Substitutions in an antibody Fv against a Pontibacter archease

The target was an archease family protein (MTH1598/TM1083) from Pontibacter, possibly a single domain of it.

Target sequence: MNKLTYLPQAANKCLKVEADTPEELFLGTLQGMANLLKEGSCGGDIPSQLIHKISICSADFTSLLMDFLCQTLNLSQSYSAVFCKLSIDQLETTSIDGCLYGHYVEEFIHEIKSIESPEGTVQQPETGTWETALVFGI

Starting heavy and light chains, each numbered sequentially: VH: EVQLVESGGGLVQPGGSLRLSCAASEITFSKSVMRWVRQAPGKGLEWVSDIFPRGFTRYADSVKGRFSISRDNSKNTMYLQMSDLRAEDTAVYYCARVLTGSGGAIDVWGQGTTVTVSS VL: DIQMTQSPASLSASVGDRVTISCQASQDIETILNWYQHKPGRAPKLLIFDSDDLHTGVPSRFSGSGSGTHFTLTISSLQPEDIATYYCLQSPTDSATFGGGTKVEIK

Predicted starting complex, target first:
């Protein structure tokens, strides 16, 4: 289970994701970014049109999430597509293997130019809940 | 009615270069994924390259570094620049339009242009 | 890269026969597989997209099925104009791959 909260801003978009597991954190940030590219794009039962294997290694968990989102954004921009589904084969602190599933869109609502995580990724000690706050440059 | 017309095929020596063109008759060309597919004599169809609406390109391993796909949306034309040509590049080359809503289905094909690489 | 294995490589059948052609993908591609008909001297023609969706203008004797890694093209009653080579194609990944083709002939 995950929870997405968008914060109002004039130029940038801020997204807070809270999730019970690291896998749900990755899925929540993925779907949050897809919704910024094309509103409502992860709603409904849209058949997949693109399948991309991913294999990413990074220095730490925050960097892993950032590299994942940046690689996914690059795929979205290259293919004119959004990715709403993620199959994880392996997720560790510094690596992820899996597949992204996406579909074409005719146009993006926003052109995302940057992704930042000013506070990084935190696992709350009392609940075990994972959270991150992302800043998307539009 | 969408029509695709290839041109630029011919006879070329190994190591030579050739530029193929594909003229499209439809005004929605700029929003389409365009593709080159080839068929060598006695062989099956082989994907060569794609170009996406935002300019992203893909190539088969057999042609990477030697072929370059491009598009000019103002002319509704796609190009394939072929360099360092080899005997195995001998084929009929088809241009194709890919439907964006159908997982890469090719709904329009040209009639093909023949490239022969011979010493 | 994904390998696409198509079988048989060729077949001969009589007019009216049911013909089945198989295509196997080396990874799960869900239902995202397309079928083409190619007659000598002509451009290829789309028959089936997304595994089982019939393209406009294609006779209803053509049908497709399958998901994951195994797909079939069926001609319920072979006609003389169906003499051609048939190809499957996957494109949803980072490359596109045709099967090796199935040449269909009339006995």
């Amino acid at each position: 289970m995950n929870k997405l909260t968008y914060l109002p801003q004039a130029a940038n978009k801020c997204l807070k994701v809270e999730a019970d597991t690291p896998e749900e954190l990755f899925l929540g940030t993925l779907q949050g970014m897809a919704n910024l590219l094309k509103e409502g794009s992860c709603g409904g039962d849209i058949p997949s049109q693109l399948i991309h294997k991913i294999s990413i290694c990074s220095a730490d968990f925050t960097s892993l999430l950032m590299d994942f989102l940046c690689q996914t954004l690059n795929l979205s921009q290259s293919y004119s597509a959004v990715f709403c589904k993620l199959s994880i084969d392996q997720l560790e602190t510094t690596s992820i293997d899996g597949c992204l599933y996406g579909h074409y869109v005719e146009e993006f609502i926003h052109e995302i130019k940057s992704i930042e995580s000013p506070e990084g990724t935190v696992q709350q000690p009392e609940t075990g809940t994972w959270e991150t706050a992302l800043v998307f440059g539009i | 009615e969408v029509q695709l017309v290839e041109s630029g095929g011919g006879l070329v020596q190994p190591g030579g270069s050739l530029r193929l063109s594909c003229a499209a008759s439809e005004i929605t060309f700029s929003k389409s994924v365009m593709r080159w597919v080839r068929q060598a004599p006695g062989k099956g169809l082989e994907w060569v390259s794609d170009i996406f609406p935002r300019g992203f390109t893909r190539y088969a391993d057999s042609v990477k570094g030697r072929f370059s796909i491009s598009r000019d949306n103002s002319k509704n034309t796609m190009y394939l620049q072929m360099s360092d040509l080899r005997a195995e590049d001998t084929a009929v080359y088809y241009c194709a339009r890919v439907l964006t809503g159908s997982g890469g289905a090719i709904d329009v094909w040209g009639q093909g242009t023949t490239v022969t690489v011979s010493s | 890269d994904i390998q696409m294995t198509q079988s048989p490589a060729s077949l001969s059948a009589s007019v009216g026969d049911r013909v089945t052609i198989s295509c196997q993908a080396s990874q799960d591609i869900e239902t995202i597989l397309n079928w083409y008909q190619h007659k000598p001297g002509r451009a290829p023609k789309l028959l089936i997209f997304d595994s089982d969706d019939l393209h406009t203008g294609v006779p209803s004797r053509f049908s497709g099925s399958g998901s994951g890694t195994h797909f079939t093209l069926t001609i319920s009653s072979l006609q003389p104009e169906d003499i051609a080579t048939y190809y499957c194609l996957q494109s949803p990944t980072d490359s596109a791959t045709f099967g090796g083709g199935t040449k269909v002939e009339i006995k």

All structures and binding effects here were computed and would need experiments to confirm them.

Round 1 put alanine in place of light Pro92, and this binder was predicted to be a stronger hit than its parent, the starting design. Proline had rested against target Leu50 and Ile51, with a backbone-to-backbone hydrogen bond to Ile51. Alanine kept the bond and the Ile51 packing but gave up Leu50, while heavy Arg58 eased off target Tyr79. These contacts did not explain the gain, though a less constrained backbone may have suited the hydrogen bond. The variant became the parent.

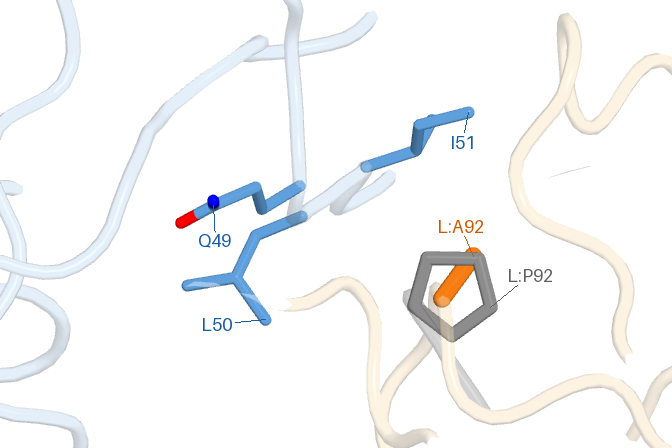
Alanine in place of light Pro92, with the old side chain gray, the new one orange, and target Gln49, Leu50 and Ile51 blue. Each close-up shows one of several predicted models, with close polar atoms joined by dashes; the text goes by what most predictions agree on, which may be fewer bonds.

Round 2 combined tyrosine in place of heavy Phe56, alanine in place of heavy Gly101, tyrosine in place of heavy Ser102 and isoleucine in place of light Ala92. Predicted affinity fell sharply, and the parent was kept. The parent had used heavy Phe56 against target Ser78 and Tyr79, and the backbones of heavy Gly101 and light Ala92 to bond to target Gln49 and Ile51. Every new side chain was larger, so crowding was plausible, but no reliable complex emerged to show it.

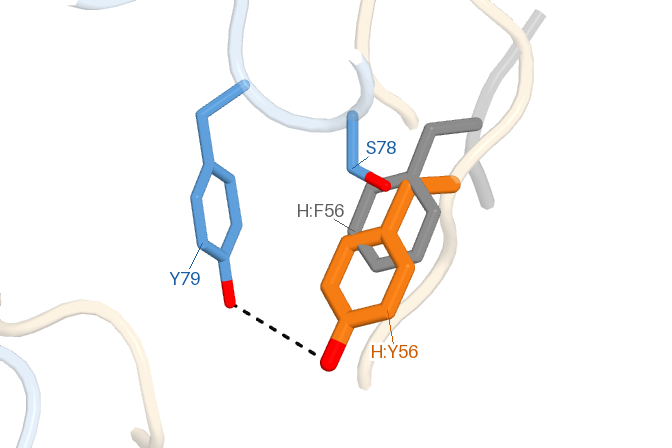
Tyrosine in place of heavy Phe56, with target Ser78 and Tyr79.

Round 3 put lysine in place of heavy Arg54, proline in place of heavy Ser102, threonine in place of light Glu30 and tyrosine in place of light Thr93. Modelled engagement with the target faded, so the parent stayed. Arginine had formed a salt bridge with target Glu111, hydrogen-bonded to the Gln77 backbone and lain against Ser80 and Phe108. Lysine only grazed this site. Light Thr30 also lacked glutamate's hydrogen bond to target Ser48, and the new packing of light Tyr93 against target Ile51 and Lys53 apparently did not compensate.

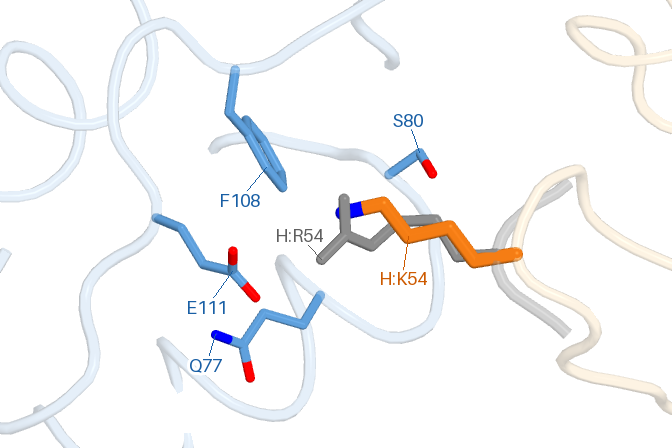
Lysine in place of heavy Arg54, with target Gln77, Ser80, Phe108 and Glu111.

Round 4 introduced isoleucine in place of heavy Val33, threonine in place of heavy Ser102, alanine in place of heavy Gly104 and isoleucine in place of light Glu30. This variant was expected to bind more tightly than the parent. Heavy Ile33 and Ala104 both reached target Tyr104, where their predecessors had made no lasting contact. Light Ile30 traded the bond to target Ser48 for packing against Ile51, while keeping Tyr101. The backbone hydrogen bond to target Gln49 passed from heavy Gly101 to Thr100, and heavy Arg54 settled against target Gln77. Fuller nonpolar coverage probably helped, though no substitution could be credited alone. All four were carried forward.

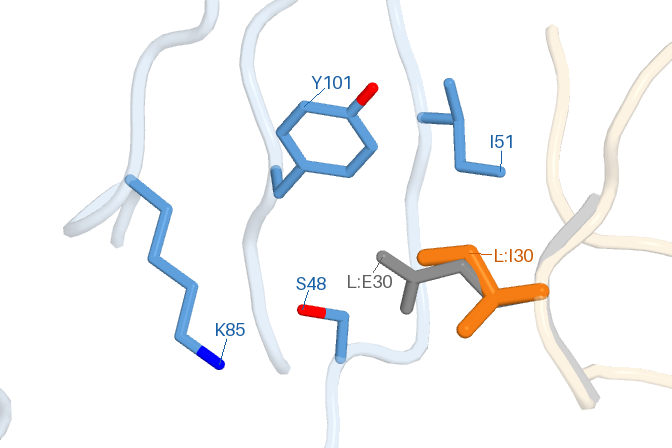
Isoleucine in place of light Glu30, with target Ser48, Ile51, Lys85 and Tyr101.

Round 5 tested methionine in place of heavy Arg54, tyrosine in place of heavy Arg58, leucine in place of heavy Gly101 and glutamine in place of light Asp94. Computed engagement waned greatly, and the set was dropped. The variant could not be placed on the target with confidence. Uncharged methionine could not have kept arginine's salt bridge to target Glu111, making it a suspect, whereas the other three positions had made only glancing contact in the parent.

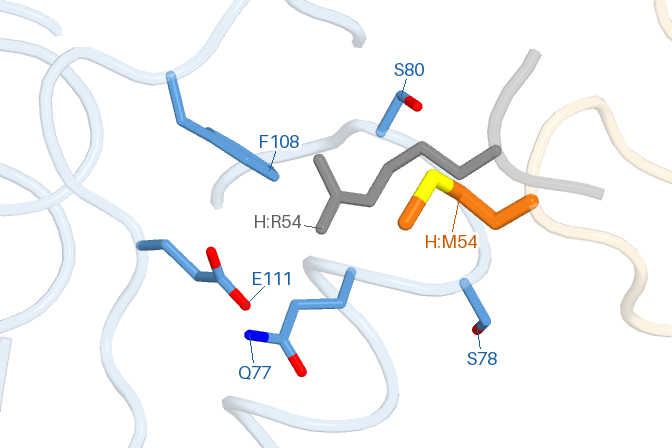
Methionine in place of heavy Arg54, with target Gln77, Ser80, Phe108 and Glu111.

Round 6 put proline in place of heavy Ile33, leucine in place of heavy Pro53, valine in place of light Asp28 and leucine in place of light Ile32. This binder was predicted to be a far weaker hit than the parent, which was retained. Heavy positions 33, 52 and 104 all lost their packing against target Tyr104, and light Ala92 lost its packing against target Ile51. Light Leu32 kept isoleucine's partners, and the other two substitutions stayed peripheral. The loosening around target Tyr104 seemed the likeliest cause.

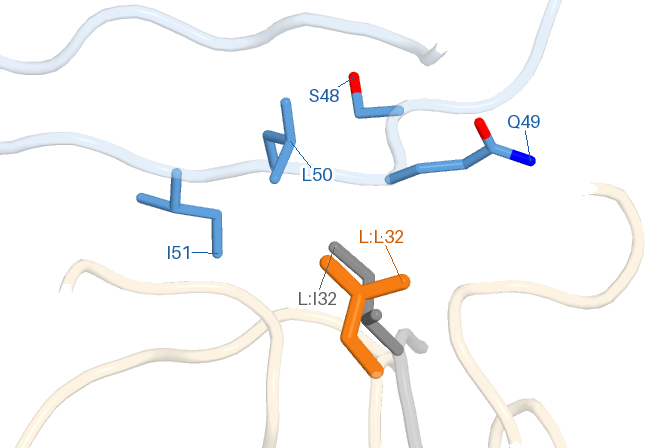
Leucine in place of light Ile32, with target Ser48, Gln49, Leu50 and Ile51.

Round 7 tried isoleucine in place of heavy Thr100. Predicted affinity stayed about the same. Both residues lay against target Tyr104 and hydrogen-bonded to target Gln49 through their backbone, suggesting that threonine's hydroxyl was dispensable. The parent was unchanged.

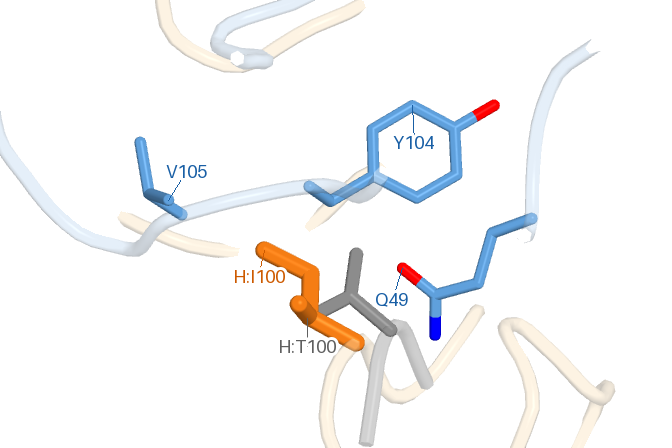
Isoleucine in place of heavy Thr100, with target Gln49, Tyr104 and Val105.

Round 8 altered the heavy chain, with arginine in place of Ile33, lysine in place of Arg54, tryptophan in place of Arg58 and valine in place of Ala104. Engagement was predicted to fade steeply, and none was adopted. Heavy Lys54 again failed to reproduce arginine's salt bridge and hydrogen bond. Heavy Arg33 hydrogen-bonded to target Tyr104 instead of packing against it, and heavy Phe52 came away from that ring. Added contacts from heavy Trp58 to target Leu50 and Tyr79, and from heavy Val104 to target Gln49, did not rescue the variant.

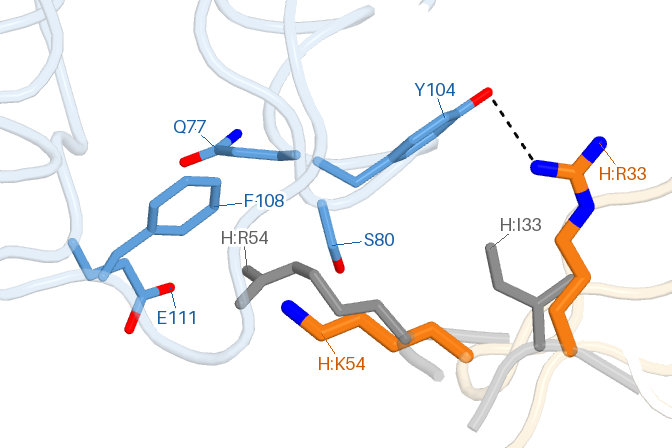
Lysine in place of heavy Arg54 and arginine in place of heavy Ile33, with target Gln77, Tyr104 and Glu111.

Round 9 put serine in place of light Asp52. The variant was expected to bind about as tightly as the parent. Neither residue made sustained contact with the target, and the parent remained.

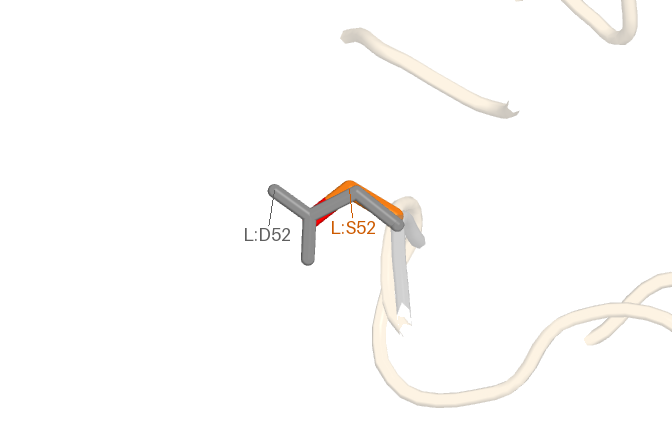
Serine in place of light Asp52, with no target residue near enough to draw.

Round 10 tested lysine in place of heavy Arg54 on its own. Modelled engagement waned, so arginine was kept. Lysine merely brushed target Gln77, Ser80 and Phe108, with neither the Glu111 salt bridge nor the bond to the Gln77 backbone. Positive charge alone thus appeared insufficient. Arginine's longer reach and flat guanidinium group, which donates hydrogen bonds in several directions, probably let it serve both polar partners at once.

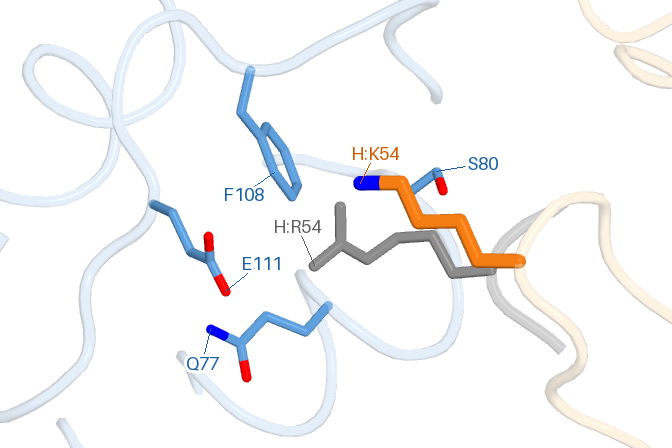
Lysine in place of heavy Arg54, with target Gln77, Ser80, Phe108 and Glu111.

Round 11 combined isoleucine in place of heavy Arg54, tyrosine in place of heavy Thr100, serine in place of heavy Ala104 and lysine in place of light Ser91. The binder was computed to be a much weaker hit and was discarded. It lacked the arginine that had bridged to target Glu111, and two heavy residues that had lined target Tyr104 were altered. With no dependable model of the complex, the blame could not be divided.

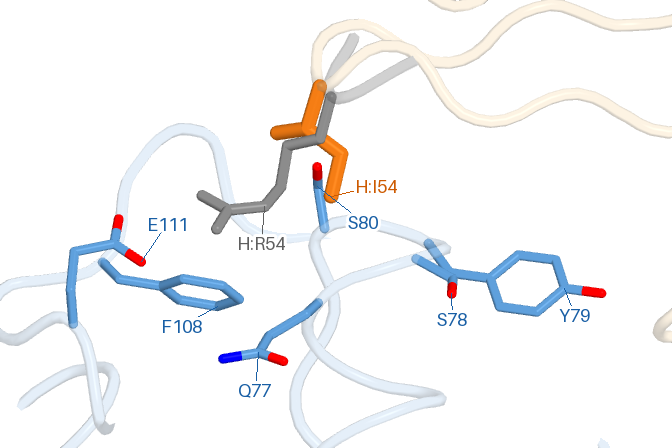
Isoleucine in place of heavy Arg54, laid onto the parent's pose, with target Gln77, Ser80, Phe108 and Glu111.

Round 12 put threonine in place of heavy Ile33, tyrosine in place of heavy Phe52, valine in place of heavy Thr100 and tyrosine in place of light Ile30. Predicted affinity dropped far below that of the parent, which stood. All three heavy positions stopped packing against target Tyr104, although heavy Tyr52 still met target Tyr79. Heavy Val100 also lost the backbone bond to target Gln49, suggesting that the loop had shifted. Light Tyr30 left target Tyr101 and only skimmed Ile51, and heavy Arg54 slipped off target Ser80.

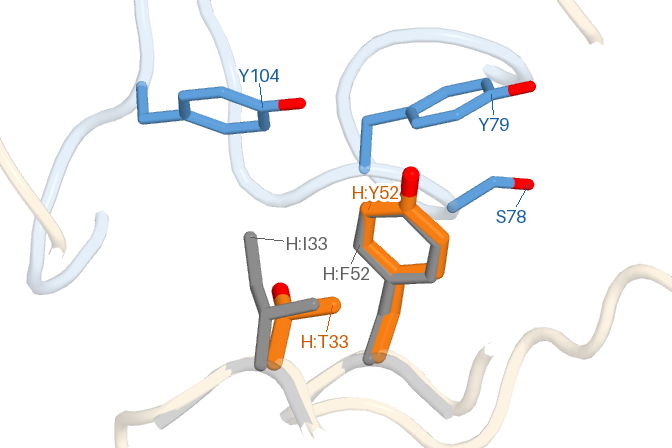
Tyrosine in place of heavy Phe52 and threonine in place of heavy Ile33, with target Ser78, Tyr79 and Tyr104.

Round 13 introduced histidine in place of heavy Lys31, methionine in place of heavy Phe52, threonine in place of heavy Ala104 and histidine in place of light Ile32. Predicted engagement faded severely, and the parent was kept. Heavy Met52 held target Tyr79 but not Tyr104, whereas phenylalanine had spanned both. Light His32 gained a hydrogen bond to the target Ser48 backbone but gave up Ile51. Heavy Thr104 still met target Tyr104, and heavy position 31 stayed off the interface. Elsewhere, heavy Arg58 gained packing with target Tyr79 and heavy Arg54 lost it with target Gln77. The lost nonpolar contacts may have outweighed the additions.

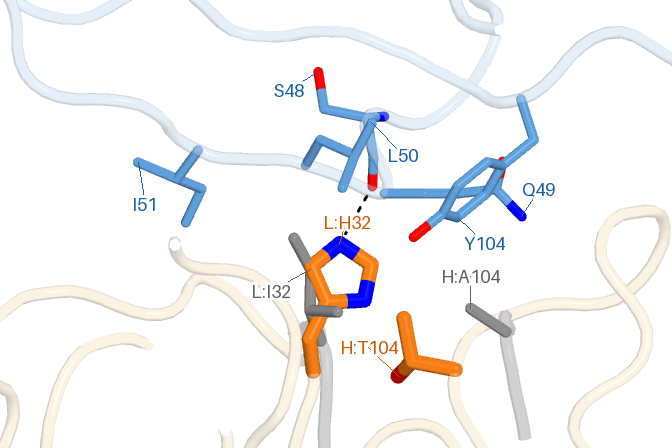
Histidine in place of light Ile32 and threonine in place of heavy Ala104, with target Ser48, Gln49, Ile51 and Tyr104.

Round 14 combined isoleucine in place of heavy Phe29, asparagine in place of heavy Leu99, isoleucine in place of heavy Thr100 and serine in place of light Asp52. Binding was expected to be tighter than for the parent. Heavy Ile100 kept threonine's contacts and added target Val105, and heavy Ala104 now reached target Gln49. The other three substituted positions had no persistent target contact before or after. Since heavy Ile100 and light Ser52 had each been about neutral alone, the gain may have come indirectly from heavy Ile29 or Asn99, or from the combination. This variant became the parent.

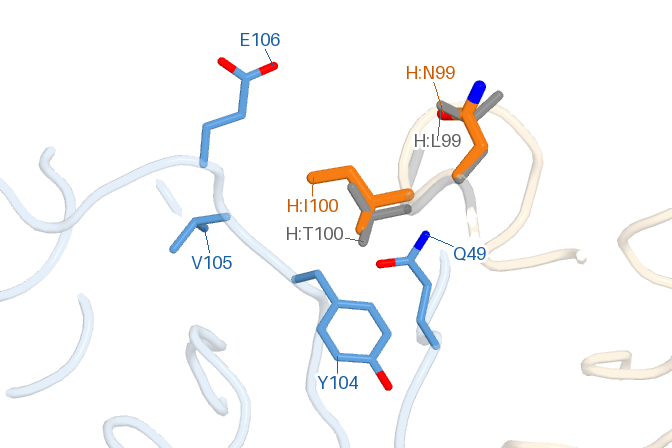
Isoleucine in place of heavy Thr100 and asparagine in place of heavy Leu99, with target Gln49, Tyr104, Val105 and Glu106.

Round 15 put methionine in place of heavy Ile100. Computed engagement persisted essentially unchanged. Methionine preserved the backbone bond to target Gln49 and the packing against Tyr104 but not Val105, which suggested that the Val105 contact mattered little. Isoleucine stayed.

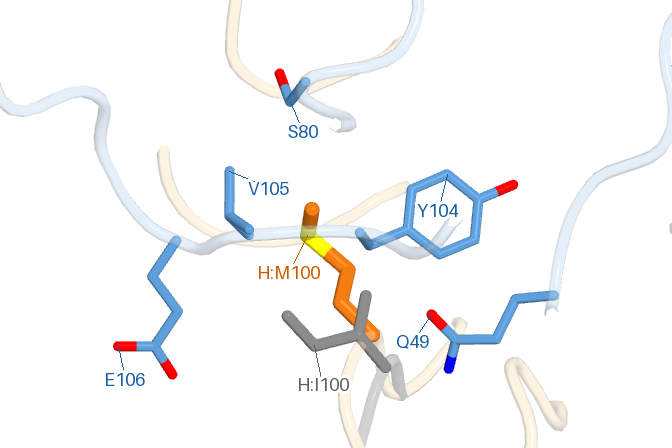
Methionine in place of heavy Ile100, with target Gln49, Tyr104 and Val105.

Round 16 tested glutamine in place of heavy Phe56, leucine in place of heavy Gly103, phenylalanine in place of heavy Ala104 and leucine in place of light Ile32. This binder was predicted to be a far weaker hit, and the parent stood. No trustworthy bound arrangement was found. Removing the ring that had covered target Ser78 and Tyr79, or adding bulk beside target Gln49 and Tyr104, could have been responsible.

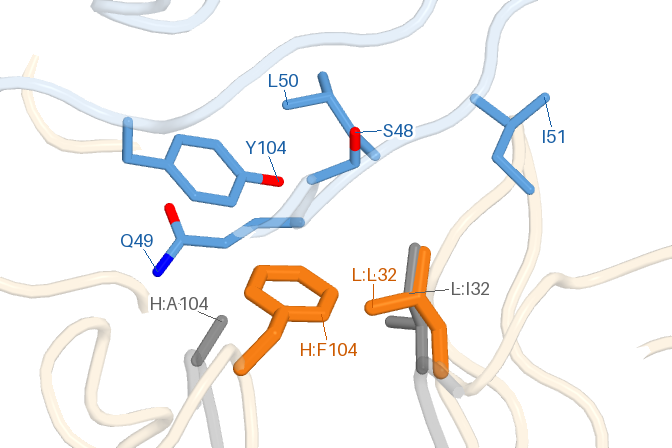
Leucine in place of light Ile32 and phenylalanine in place of heavy Ala104, with target Ser48, Gln49, Ile51 and Tyr104.

The best design overall came from round 14. It had a confidently modelled interface and was predicted to bind far better than the start. It carried heavy Ile29, Ile33, Asn99, Ile100, Thr102 and Ala104, with light Ile30, Ser52 and Ala92.

Final sequences: VH: EVQLVESGGGLVQPGGSLRLSCAASEITISKSIMRWVRQAPGKGLEWVSDIFPRGFTRYADSVKGRFSISRDNSKNTMYLQMSDLRAEDTAVYYCARVNIGTGAAIDVWGQGTTVTVSS VL: DIQMTQSPASLSASVGDRVTISCQASQDIITILNWYQHKPGRAPKLLIFDSSDLHTGVPSRFSGSGSGTHFTLTISSLQPEDIATYYCLQSATDSATFGGGTKVEIK

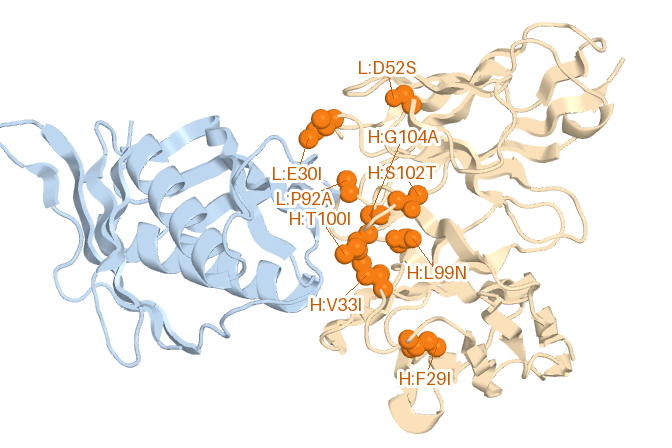
The whole final complex, with the target pale blue, the binder pale orange and side chains that differ from the start as orange spheres.

The predictions favored arginine at heavy 54, joining target Glu111 and the Gln77 backbone, where even lysine fell short. They favored a nonpolar surround for target Tyr104, built from heavy Ile33, Phe52 and a small Ala104, with heavy Phe52 and Phe56 covering target Tyr79. Heavy 100 accepted threonine, isoleucine or methionine, each lying against target Tyr104 with its backbone bonded to Gln49. On the light chain, they favored isoleucine at 30 and 32 around target Ile51, and alanine over proline at 92, whose backbone paired with that same residue.

The things to avoid were replacing heavy Arg54, putting polar residues or proline at heavy 33, exchanging heavy Phe52, heavy Phe56 or light Ile32, and adding large side chains at heavy 101 to 104. Apart from the arginine, these cautions rested on grouped substitutions and were less certain. New contacts elsewhere did not restore predicted binding once the core ones were lost.